The target is a CBS domain-containing protein from unclassified Candidatus Omnitrophota.

Target sequence: MKIKCPYCGHENIAGADHCDKCLHSFTQKDLPTPGKDKVQKLIMTETVSNFISKIPPIIVSPETSVQEVIDKMQALPMKGCVLICNSKKKLLGIASIRDILLKVAGIVDEKKRNTFPVKNILTPNPECLDKDAPLSFALHKMFIGRFRHVPVLDNGVPIGVVSTRDIIEYFNKKK

Starting minibinder sequence: DDDDDEEIERLMERLLKVEQEEVSEIIRLPREVRRRLGPDEIIGLLPPNAILDYLENVRIFLEFRRRRERRRRQ

Computed backbone of the complex, before any changes:
Amino acid sequence: MKIKCPYCGHENIAGADHCDKCLHSFTQKDLPTPGKDKVQKLIMTETVSNFISKIPPIIVSPETSVQEVIDKMQALPMKGCVLICNSKKKLLGIASIRDILLKVAGIVDEKKRNTFPVKNILTPNPECLDKDAPLSFALHKMFIGRFRHVPVLDNGVPIGVVSTRDIIEYFNKKK
Amino acid sequence: DDDDDEEIERLMERLLKVEQEEVSEIIRLPREVRRRLGPDEIIGLLPPNAILDYLENVRIFLEFRRRRERRRRQ
Repeated sequence: MKIKCPYCGHENIAGADHCDKCLHSFTQKDLPTPGKDKVQKLIMTETVSNFISKIPPIIVSPETSVQEVIDKMQALPMKGCVLICNSKKKLLGIASIRDILLKVAGIVDEKKRNTFPVKNILTPNPECLDKDAPLSFALHKMFIGRFRHVPVLDNGVPIGVVSTRDIIEYFNKKK
Repeated sequence: DDDDDEEIERLMERLLKVEQEEVSEIIRLPREVRRRLGPDEIIGLLPPNAILDYLENVRIFLEFRRRRERRRRQ
């Protein structure tokens, strides 16, 4: 019998005290007993696809200017990040409001932002999840990796984003 | 039940801490970055978006906690 690592998703033999791939040690908090806790069962069995924001993610090309990215992030409803994809719809990177503040604002002259491509400031190879991954994998990335947004992919193609807010709203509405 | 609601409250609280840490970093951005920003950039980019998201999540959490407190007294 095998269990999936809550940190990276690698399958390990039952009873292992650490993951063979990422070498993270399993603790009692990381190895819930199935059927003893409804919330832990939900976290381990519900897929991230059920928590994707209903508002579609902003997807742009690497050549999209940072000014266009800023304009898209400010449009209502406002978005905290954009996904950068190639022409084959594969995810290349992510850019957040923090990236704009630290890498563009006051650094890239306002007159040059229309020709300055987002590929120059993106975070490449973002942590992401397959659509069938359990919610626990998203929570791990948020709690340990401190990511507020996790792209969700179907065969490398983004289908949405799960955010800390999406999860909070889900549990607030569930009675 | 109350045990499930307690686990959900703890989960929400941990998620809020992730949000709070990001907002705190944005607020504490180096003085040089903030001085580089003109008034239009400040209004158009940040901090309103990140702060408003955080405050809404705090409101949601407090509402959940208040409902749980009422259930415990019944």

All structures and outcomes here are computed predictions rather than measurements, and real binding may differ.

Trial 1 introduces V18Y and N57E into the starting binder, which serves as the first reference. V18, on helix 1, rests against target F143 and R146; N57, on helix 2, meets target R165 and I168. The pair is expected to reduce affinity. The variant cannot be placed reliably, so its contacts are unknown, though tyrosine may be too bulky here.

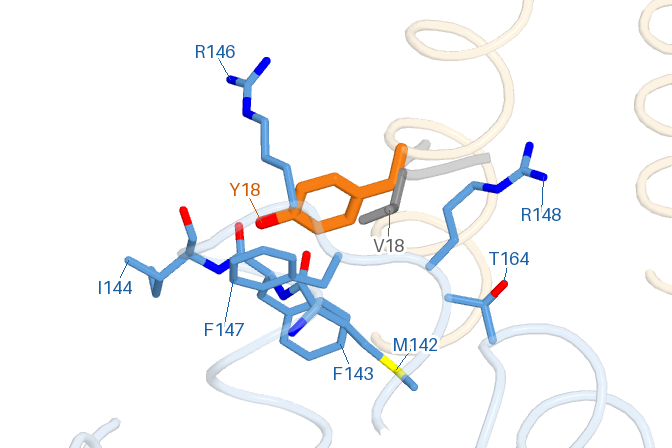
V18Y overlaid on the reference pose near target F143 and R146, with the old side chain gray, the new one orange and target residues blue. Here and below, any dashes link polar atoms that lie close in one sampled model; a bond that most other predictions lack is treated as absent in the text.

Trial 2 combines E19V and E41I. Binder E19 forms a salt bridge with target R148 and a hydrogen bond to T164, while binder E41 pairs with target R113. Predicted affinity decreases, and the binding mode becomes uncertain. Both replacements are hydrophobic and probably leave those arginines without their charged partners.

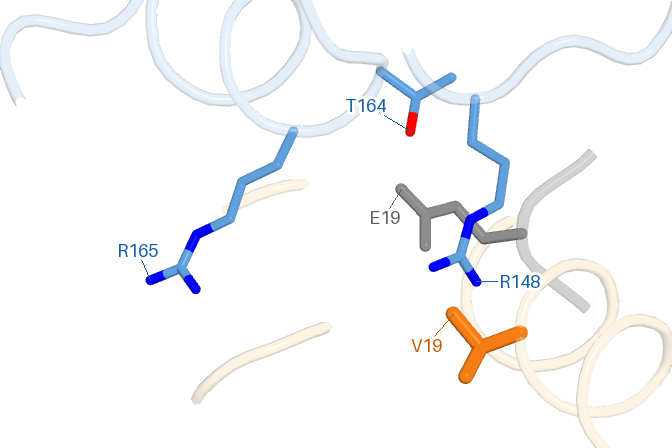
E19V overlaid on the reference pose beside target R148, T164 and R165.

Trial 3 makes V18T and E19L, altering neighbors that face target F143 and R146, and R148 and T164, respectively. This is predicted to be deleterious. No dependable pose emerges, but leucine cannot reproduce glutamate's polar bonds, and threonine may suit the phenylalanine ring less than valine does.

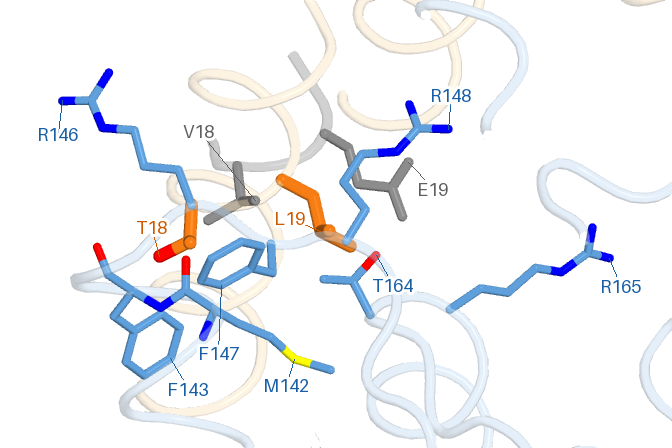
V18T and E19L overlaid on the reference pose near target F143, R146, R148 and T164.

Trial 4 tests R14I and F64N. Binder R14 lies against target F143, and binder F64 only grazes target F171 and N172. The mutations are predicted to diminish binding and leave the binder's placement unclear. The modest original contacts do not explain why.

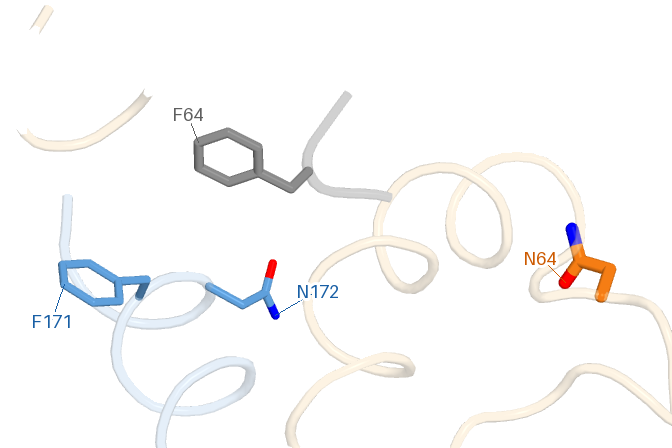
F64N overlaid on the reference pose beside target F171 and N172.

Trial 5 puts two histidines on helix 1, R14H and R36H. The first arginine touches target F143, and the second the target loop at G106 and I107. The change is predicted to be neutral, so the starting design remains the reference. H14 still meets F143, whereas H36 has no lasting contact. Binder E41 loses its salt bridge, but binder D40 engages target A105 and G106, perhaps compensating.

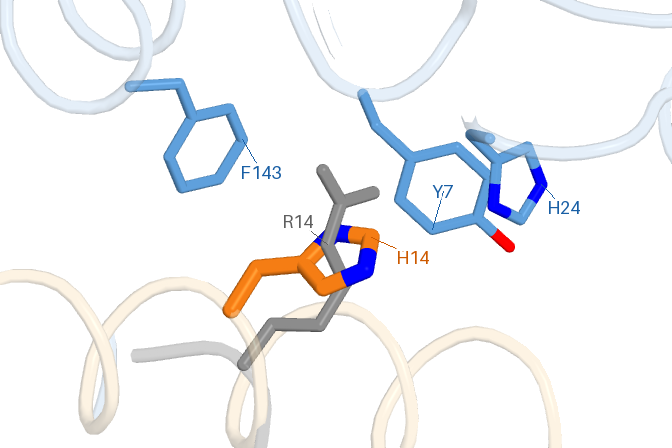
R14H with target Y7, H24 and F143.

Trial 6 pairs D4E with R14E. Binder D4 touches target K38 and V39 but sits near the like charge of target D37; R14 contacts target F143. Predicted affinity increases, and both mutations enter the reference. E4 forms salt bridges with target K38 and K175, binder D5 also pairs with K175, and E14 stays against F143. The longer acid at position 4 plausibly reaches the lysines while escaping repulsion, although its effect is not isolated.

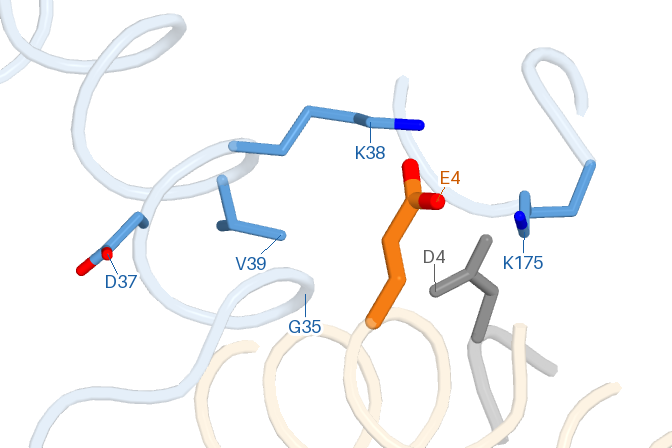
D4E among target G35, D37, K38, V39 and K175.

Trial 7 applies E7D and I26T. Binder E7 lies along target K36 and V39 and hydrogen bonds to Q40, while binder I26 leans on target L101. These mutations are expected to reduce affinity and are dropped. The shorter D7 keeps the packing but lacks the hydrogen bond, and T26 leaves L101, merely brushing target R98. Either lost reach or lost hydrophobic contact could be responsible.

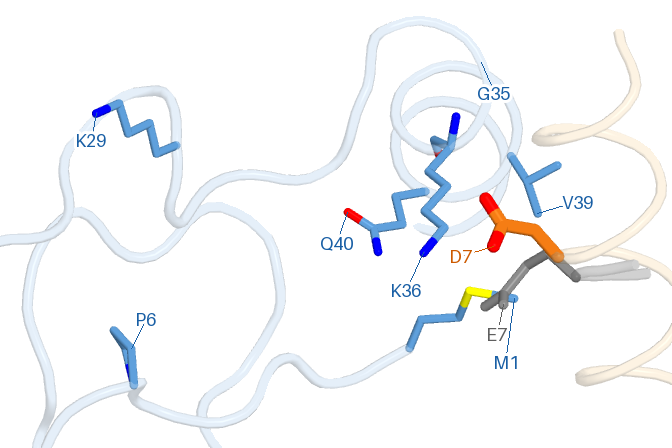
E7D near target K36, V39 and Q40.

Trial 8 brings in L37Y and R67K. L37, late in helix 1, touches target A105, and R67, on helix 2, hydrogen bonds to target N172. The pair is predicted to boost binding greatly, and this design becomes the reference. Y37 lies against target G106 and I107, K67 bonds to both the side chain and backbone of N172, and binder D40 gains a salt bridge with target R113. A flat ring may fit well over the exposed backbone of a glycine loop, but either mutation could contribute.

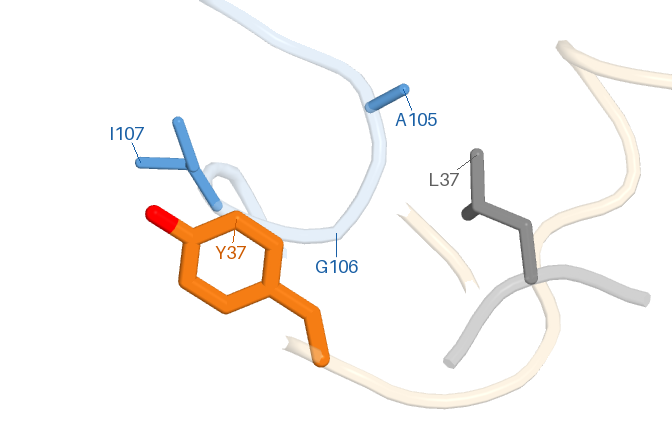
L37Y by target A105, G106 and I107, with the old binder overlaid on the new pose.

Trial 9 makes V33A on helix 1 and P47V on helix 2, where the old residues contact target A105 and L101, respectively. The combination is predicted to be beneficial and is carried forward. A33 hardly reaches A105, V47 stays on L101, and binder E22 gains a salt bridge with target R98. The local contacts explain little; replacing proline may let helix 2 settle more favorably.

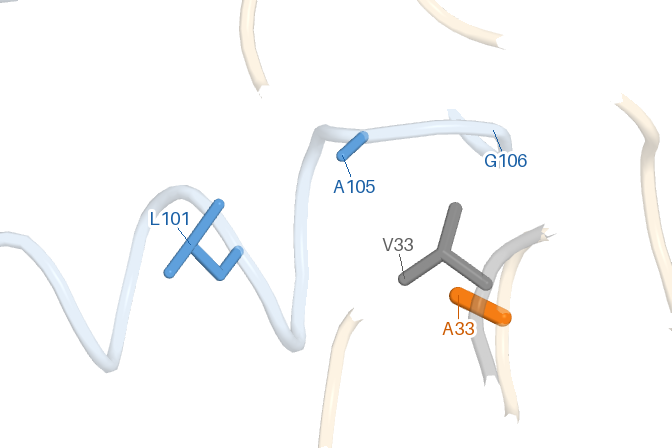
V33A near target L101, A105 and G106.

Trial 10 tests E14K and L46M. Binder E14 touches target Y7 and F143, and binder L46 sits among target Q74, I97 and I100. Predicted affinity is essentially unchanged, and the reference stands. K14 retains F143, suggesting that this contact depends on the side chain's carbon stem more than its charge. M46 additionally reaches target M73, with no net benefit for the pair.

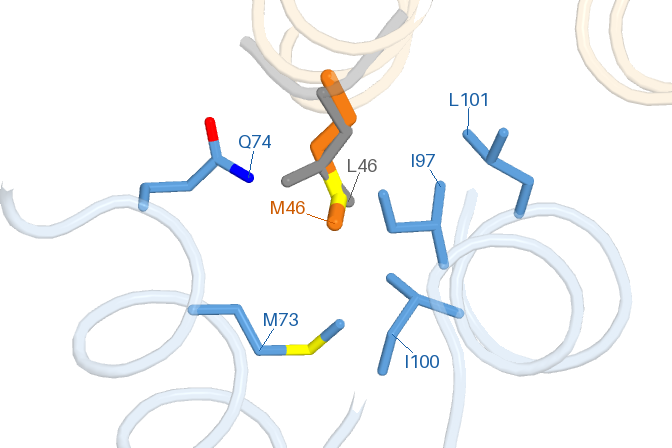
L46M among target M73, Q74, I97, I100 and L101.

Trial 11 combines E6Q and I26K. Binder E6 only skims target K29, while binder I26 rests on target L101. Predicted affinity decreases sharply. Q6 makes no stable contact. K26 touches target I97 and L101 but brings a positive charge near target R148, and binder E22 loses its bridge to target R98. A cation on a hydrophobic patch bordered by arginines is the likelier problem.

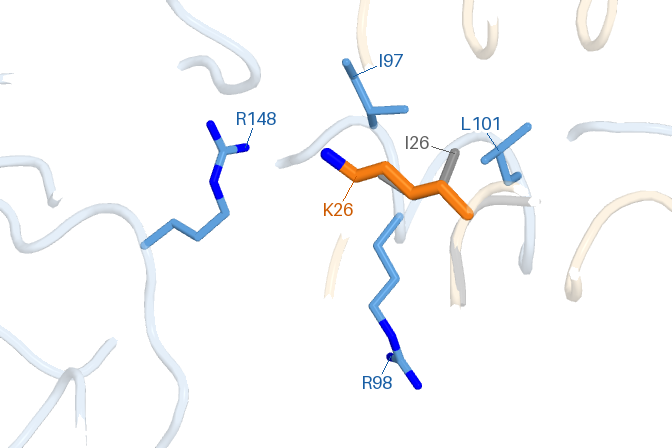
I26K with target I97, R98, L101 and R148.

Trial 12 applies E14R and L45E, at binder positions facing target Y7 and F143, and target Q74, respectively. The result is predicted to be neutral, and neither is kept. R14 holds F143 and E45 hydrogen bonds to Q74, while binder E4 loses its bridge to target K38. That arginine can return hints that D4E mattered more in trial 6, though L45E could mask a cost.

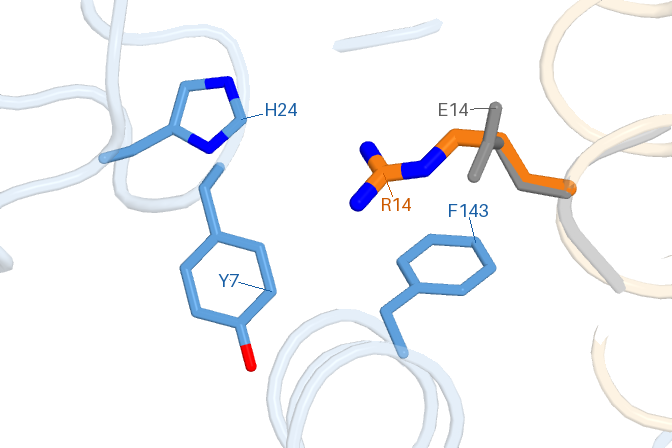
E14R beside target Y7, H24 and F143.

Trial 13 introduces E19F and I43L. Binder E19 bonds with target R148 and T164, and binder I43 touches target A105. The pair is predicted to diminish binding. F19 still lies against R148 but forms neither the salt bridge nor the hydrogen bond, and L43 only grazes target L101. As with valine and leucine, hydrophobic bulk seems a poor substitute for this glutamate, although each came with a second mutation.

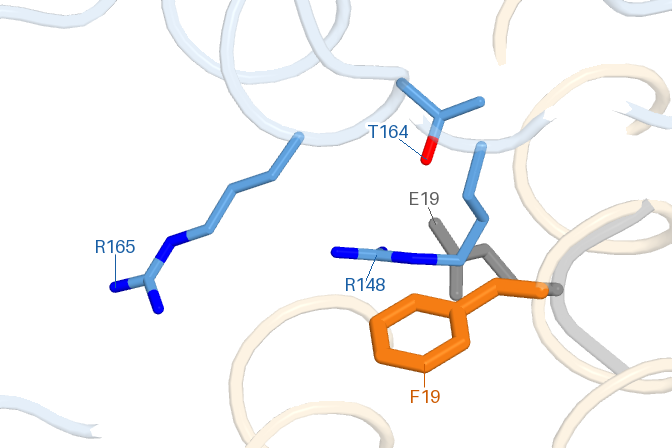
E19F beside target R148, T164 and R165.

Trial 14 pairs P30G with L46F. P30, within helix 1, has only a glancing contact with target L101; binder L46 meets target Q74, I97 and I100. Together they are expected to enhance affinity, and both join the reference. F46 keeps those partners and adds target I70 and M73, while G30 remains peripheral. The ring probably fills this largely hydrophobic pocket better than leucine or methionine, though removing a helical proline may also help.

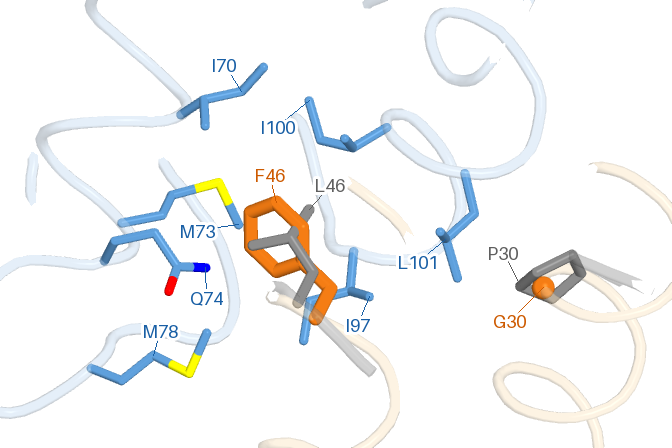
L46F and P30G with target I70, M73, Q74, I97, I100 and L101.

Trial 15 makes F46E and E63L on helix 2. F46 occupies the pocket around target I70, M73, I97 and I100, whereas E63 scarcely reaches target N172. This is predicted to be strongly deleterious. Neither new residue holds a contact, the binder shifts, and its E4 and D5 lose their packing against target K175. The cost of burying a carboxylate in that pocket is a likely cause.

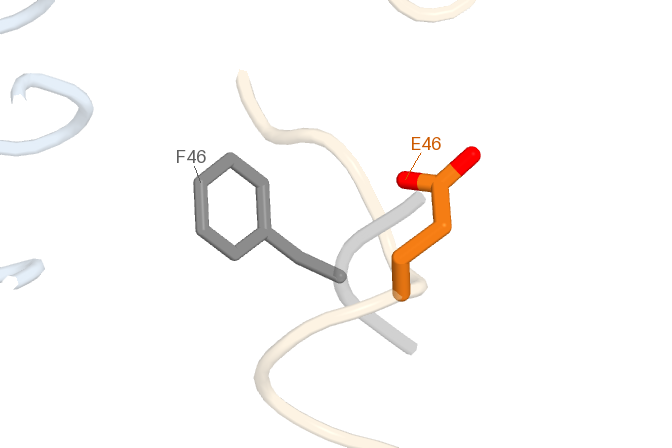
F46E, with the old binder overlaid on the new pose.

Trial 16 tests M12K and E56S. Binder M12 rests on target I168, and binder E56 lies along target R165. The mutations are expected to reduce affinity substantially and are discarded. K12 instead touches target F171 and hydrogen bonds to N172, S56 nearly loses R165, and binder E4 loses its bridge to target K175. Removing an acid and adding a base beside this lysine- and arginine-bearing stretch may be unfavorable, as may losing methionine's packing.

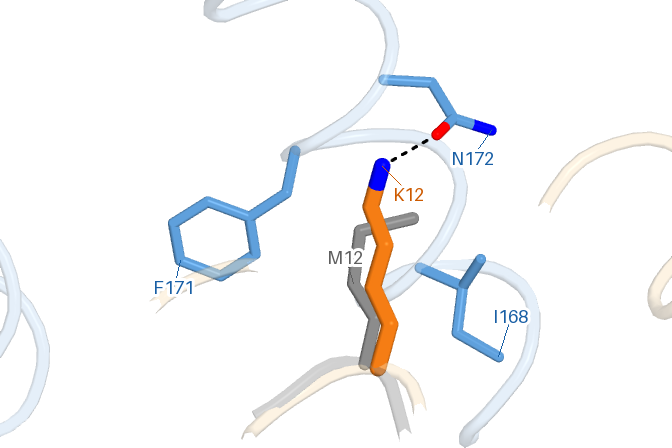
M12K near target I168, F171 and N172.

The best design is the reference from trial 14, with far higher predicted affinity than the start and a confidently modelled interface. It carries D4E, R14E, P30G, V33A, L37Y, L46F, P47V and R67K.

Final sequence: DDDEDEEIERLMEELLKVEQEEVSEIIRLGREARRRYGPDEIIGLFVPNAILDYLENVRIFLEFRRKRERRRRQ

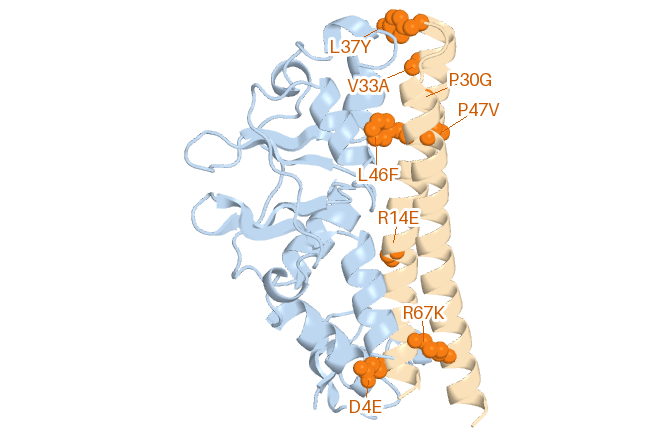
The final complex, with the target pale blue, the binder pale orange and side chains that differ from the start as orange spheres.

The predictions favor a hydrophobic core edged with acids, though paired mutations make each position's role an inference. Binder position 46 suits a large nonpolar side chain, with phenylalanine spanning target I70, M73, I97 and I100. Isoleucine suits position 26 against target I97 and L101, methionine position 12 against target I168, and tyrosine position 37 over target G106 and I107. Binder I8, L11 and L15, never varied, join V18 in covering the surface around target F143 and F171.

Around that core, the predictions favor glutamate at binder position 4 for target K38 and K175, and at 19 for target R148 and T164. Binder E22, D40 and D53 pair with further target arginines, and binder K67 hydrogen bonds to target N172. Position 14 appears to accept either charge. The mutations to avoid are those that put charge at 12, 26 or 46, make 19 hydrophobic, or, less certainly, replace V18 or shorten the side chains at 7, 26 and 56.